Engineer: The target is a DUF6036 domain-containing protein from Thermoleophilia.

Target sequence: MTRREVPLDAAQILRELDRHRVAYVVVGGLAAQAHGHVRTTQDLDMVPEPTPGNLERLAHALADLGARPAGTMAPAAPGAAELRREDVTSLDTDAGGVDVHRAPPGAAPYADLRARALVLDVAGARVAFAGLDDLIAMKRASGRPIDRSDVIALTEGEAEA

Starting minibinder: NKRKELRAEYLQFQLAFNFALQKLEKKEEKGEGKKEVSAKIRSLRKRFRERFRRFRRRLRRLR

All structures and binding changes here come from a model's predictions for each variant, not from measurement.

The first variant changes the binder by A8V, F19H, K26G and R60Y. A8 grazes target L120, D121 and V122, F19 lies against target P7, L8 and D9, K26 meets target E5, and R60 has no lasting contact. What happens?

Analyst: The modelled interaction gets much weaker. V8 packs more closely and H19 keeps its partners, but G26 loses target E5, while binder R7 and L15 lose target L120 and A10, respectively. Valine may nudge the first helix aside, though no change is isolated.

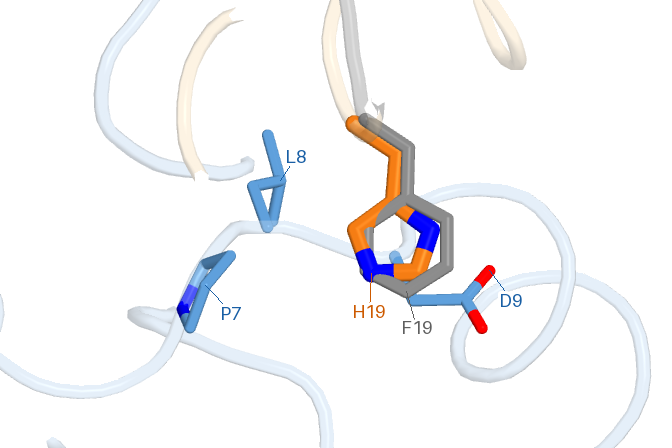
F19H beside target P7, L8 and D9, with the old side chain gray, the new one orange and target residues blue. In every panel, a dashed line is a polar contact in that particular model; only those that persist from model to model count as bonds in the text.

Engineer: What about R7V and L11F? R7 rests on target L120, and L11 sits among target Q33, A34, V122 and F129.

Analyst: The calculation strongly disfavors the pair and finds no reliable binding arrangement. Phenylalanine may overfill leucine's site, or valine may lack arginine's reach.

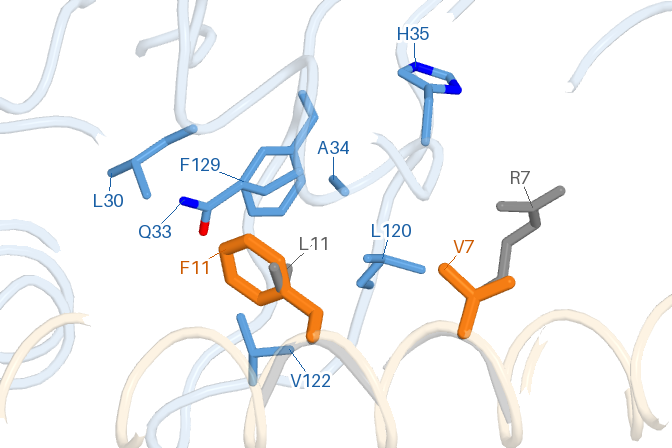
L11F and R7V near target Q33, A34, L120, V122 and F129.

Engineer: Binder N18 touches target T40 and hydrogen-bonds to the T41 backbone. How does N18T fare?

Analyst: It is predicted to be highly deleterious, leaving the binder's placement uncertain. Threonine probably cannot reach that backbone, a bond this design may depend on.

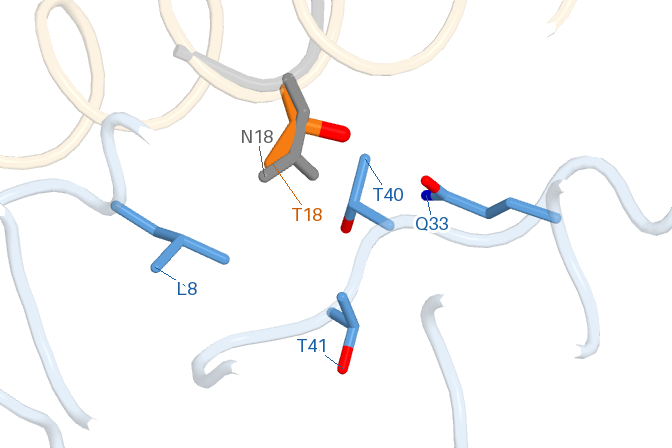
N18T, overlaid on the earlier design's pose, near target L8, Q33, T40 and T41.

Engineer: And L15M with E29A? L15 contacts target A10 and L30, while E29 forms a salt bridge with target R3.

Analyst: This variant is favored by the calculation and becomes the reference, the design that further changes build on. A29 gives up the salt bridge, but M15 adds target L14 to leucine's partners. Flexible methionine plausibly fills this hydrophobic patch better, although the changes are not separated.

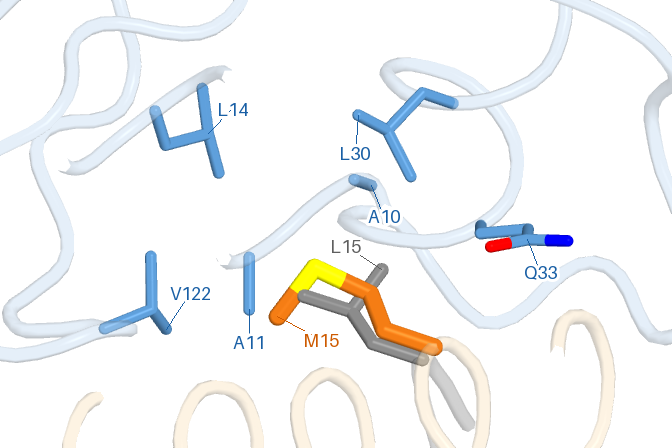
L15M among target A10, L14 and L30.

Engineer: What do R7Y and A8F do? R7 leans on target L120, and A8 just reaches target L120, D121 and V122.

Analyst: They make the modelled interaction far weaker, and no dependable pose emerges. There may be too little room here for the aromatic rings.

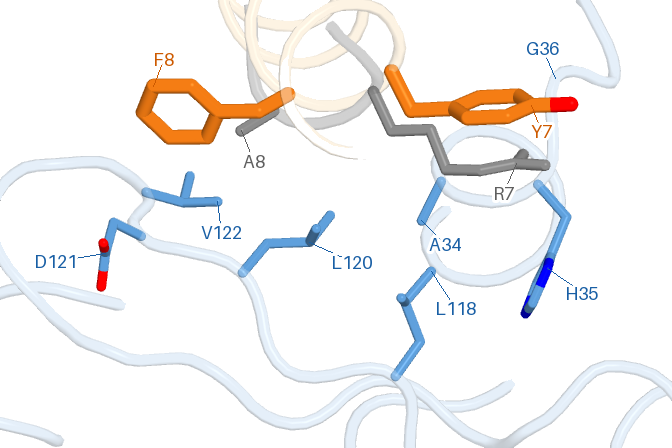
A8F and R7Y beside target L120, D121 and V122.

Engineer: How about F19N, replacing the ring that covers target P7, L8 and D9?

Analyst: It is predicted to be neutral, so F19 stays. N19 touches target L8 and hydrogen-bonds to its backbone, perhaps offsetting the lost packing.

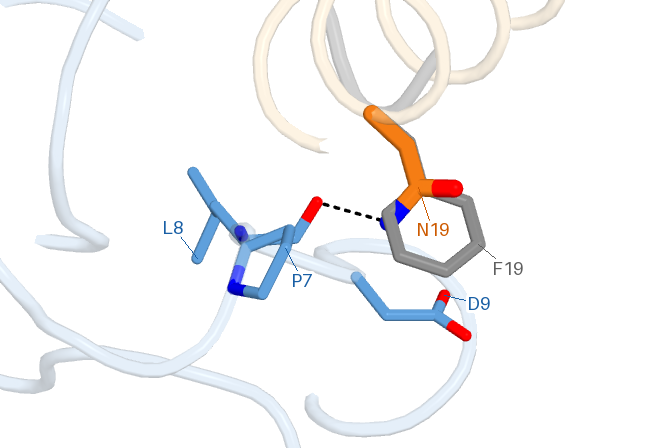
F19N beside target P7, L8 and D9.

Engineer: In the binder's second helix, F52 sits against target V38. What does F52H do?

Analyst: The modelled interaction gets stronger, making this the reference. H52 still meets V38, and binder K4, F55 and L59 gain contacts with target L118, G36 and A161, respectively. The smaller, more polar ring may let both helices settle closer.

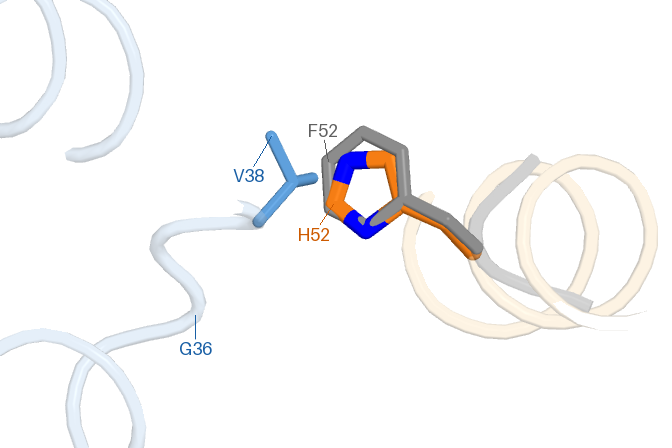
F52H near target G36 and V38.

Engineer: Consider A8N with F48I. A8 skims target L120, D121 and V122, and F48 rests on target V38.

Analyst: Together they are heavily disfavored by the calculation, which cannot place the binder with confidence. Crowding at position 8 or lost aromatic packing at 48 could be responsible.

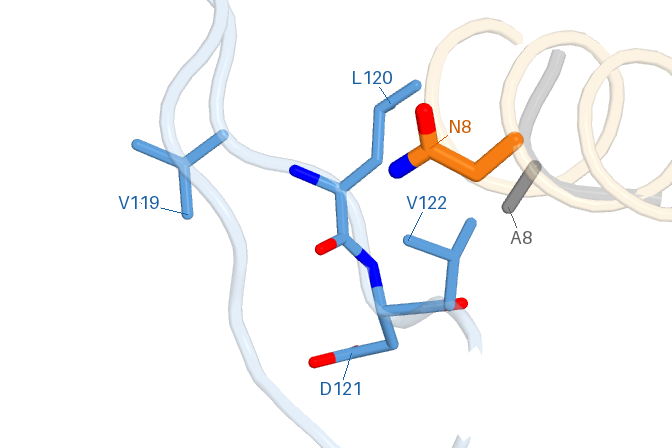
A8N, overlaid on the earlier design's pose, near target L120, D121 and V122.

Engineer: What about M15F and R63G? M15 contacts target A10, L14 and L30. R63 hydrogen-bonds to the backbone of target E160 and A161 and lies against A161.

Analyst: The pair is predicted to be deleterious. F15 adds target A11 and V122, but G63 lets go, binder L59 loses target A161, and binder N18 trades its bond to target T41 for one to Q33. The ring may shift the helix, or the lost terminal anchor may outweigh the added packing.

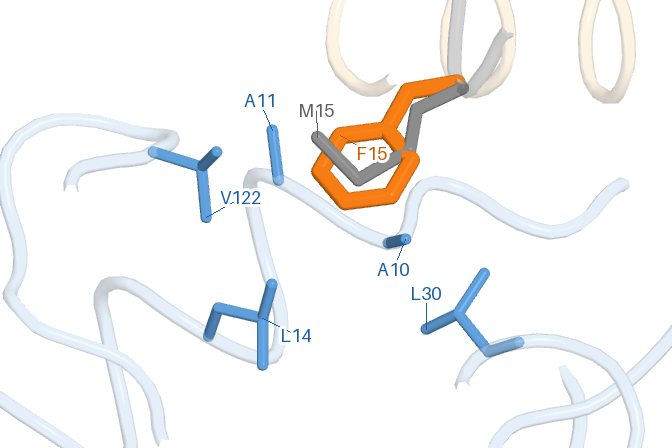
M15F among target A10, A11, L14, L30 and V122.

Engineer: Binder Q12 touches target V122 and bonds to the A123 backbone. Does Q12E matter?

Analyst: The modelled interaction is essentially unchanged, and the reference stands. Similar in shape, glutamate keeps both contacts, though binder L59 loses target A161.

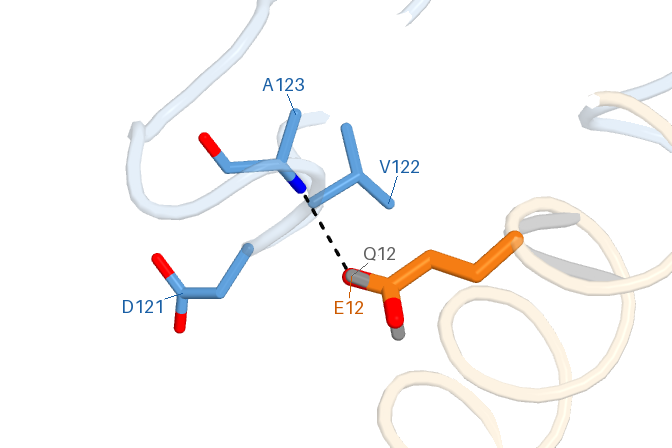
Q12E beside target D121, V122 and A123.

Engineer: Take A8V, Q14N, M15W and F19M. A8 grazes target L120 through V122, and Q14 meets target Q33 and bonds to the H37 backbone. M15 contacts target A10, L14 and L30, and F19 covers target P7 through D9.

Analyst: The predicted effect is strongly deleterious. V8 packs closer, and W15 adds packing and a bond to target Q33. However, N14 loses its backbone bond, M19 keeps only target D9, and binder Q12 loses its bond to target A123. Added bulk at 8 and 15 and shorter reach at 14 may reseat the helix.

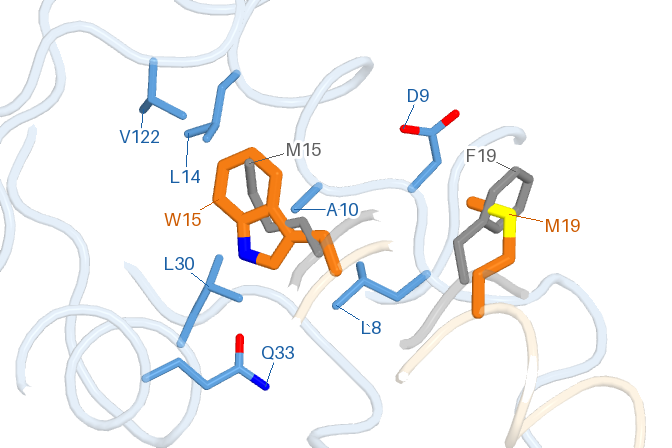
M15W and F19M near target D9, A10, L14, L30 and Q33.

Engineer: How do Y10F, Q12E, N18T and K26L fare? Y10 brushes target G36 and V38. Q12 and N18 touch target V122 and T40 and bond to the backbone at A123 and T41, respectively. K26 bonds to the target's E5 backbone.

Analyst: The combination is predicted to be beneficial and is carried forward as the reference. F10 settles on target V38 and E12 keeps its contacts. T18 and L26 lose their bonds, and binder F17 and L59 lose packing on target T40 and A161. Better hydrophobic contact at V38 may help, but the contacts do not explain why N18T, so costly alone, is tolerated here.

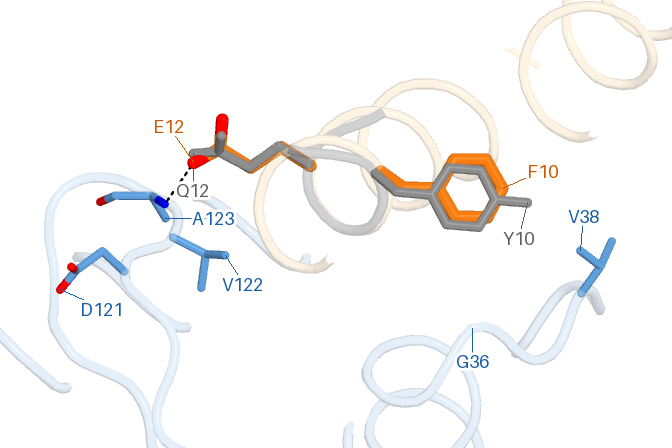
Q12E and Y10F near target G36, V38, V122 and A123.

Engineer: What of Q22N, E36K, E50R and F55Y? Q22 touches target P7 and bonds to the backbone of target L8 and T41. F55 lies on target G36, while binder E36 and E50 lack steady partners.

Analyst: The modelled interaction gets weaker. N22 keeps target P7 and L8 but loses T41, and Y55 only skims G36. Glutamine's extra length is probably needed to bridge both loops, though the other changes may contribute.

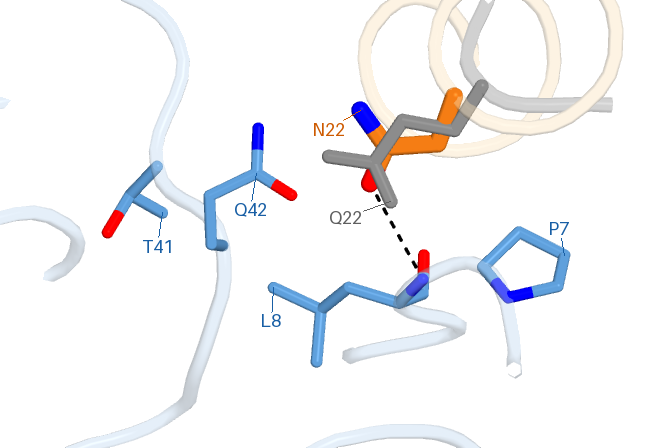
Q22N near target P7, L8, T41 and Q42.

Engineer: And F19N with S38R? F19 still covers target P7, L8 and D9, and binder S38 has no persistent contact.

Analyst: The calculation shows no real preference, so neither is kept. R38 finds no partner, and binder M15 loses target L14. N19 again bonds to the target's L8 backbone, which may compensate for the missing ring.

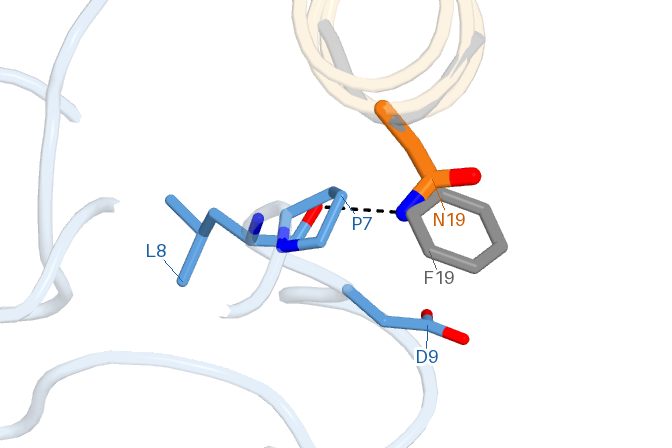
F19N next to target P7, L8 and D9.

Engineer: How about F17W, T18V, F19L and R56L? F17 grazes target T40, T18 brushes target L8, Q33 and T41, F19 covers target P7 through D9, and R56 forms a salt bridge with target E160.

Analyst: This set is predicted to be neutral, and the reference holds. W17 and V18 both rest on target T40, and L19 keeps target P7 and D9. The new packing may balance the loss of the salt bridge and of binder F55's contact with target G36.

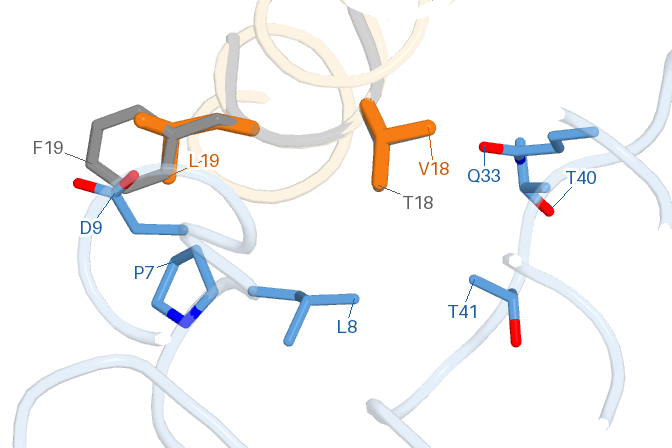
F19L and T18V near target P7, D9 and T40.

Engineer: What happens with L26I, A29K, R56L and R63K? L26 skims target E5, A29 has no stable partner, R56 pairs with target E160, and R63 holds target E160 and A161 through packing and backbone bonds.

Analyst: The modelled interaction stays about level, so these are not adopted. I26 packs against target E5 and P7, and binder F17 regains target T40. K29 and L56 make no lasting contact, and K63 only a faint one. Gains on the first helix may cancel losses near the binder's tail.

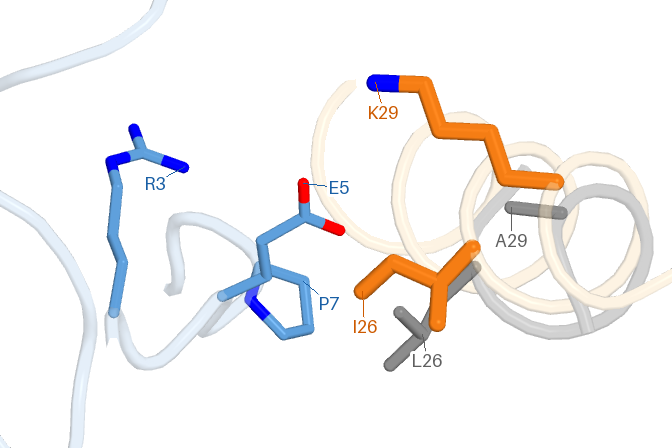
L26I and A29K near target R3, E5 and P7.

Engineer: Which design is best overall?

Analyst: The reference carrying Y10F, Q12E, L15M, N18T, K26L, E29A and F52H. The calculation favors it far above the start and predicts its interface confidently.

Final sequence: NKRKELRAEFLEFQMAFTFALQKLELKEAKGEGKKEVSAKIRSLRKRFRERHRRFRRRLRRLR

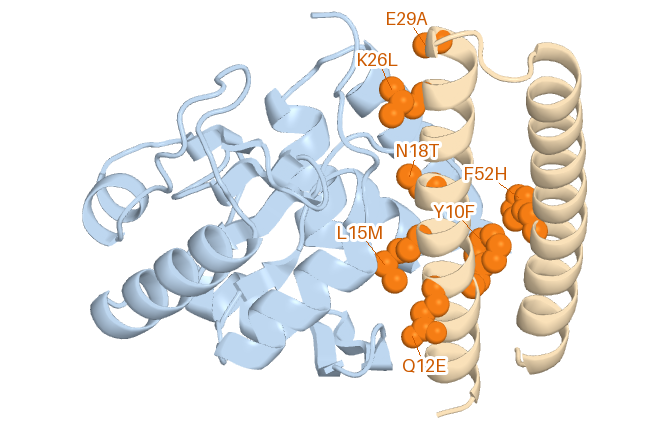
The final complex, with the target pale blue, the binder pale orange and side chains that differ from the start as orange spheres.

Engineer: What does this target want from a binder?

Analyst: The predictions favor a first helix that combines moderately sized hydrophobic residues with polar groups reaching the target's backbone. Binder L11 fits against target A34 and F129, and M15 against target A10, L14 and L30. Glutamines at 14 and 22, with glutamine or glutamate at 12, supply backbone bonds. Binder position 19 accepts either phenylalanine's packing or asparagine's hydrogen bond. Rings at binder 10, 48 and 52 surround target V38, with histidine preferred over phenylalanine at 52. Binder R56 and R63 engage the target's C-terminus, though they appear replaceable alongside other changes.

The predictions argue against enlarging binder A8, placing aromatics at 7, 11 or 15, and shortening Q14 or Q22, although that evidence comes from combined changes. They also disfavor N18T on its own in the starting design, accepting it only in combination.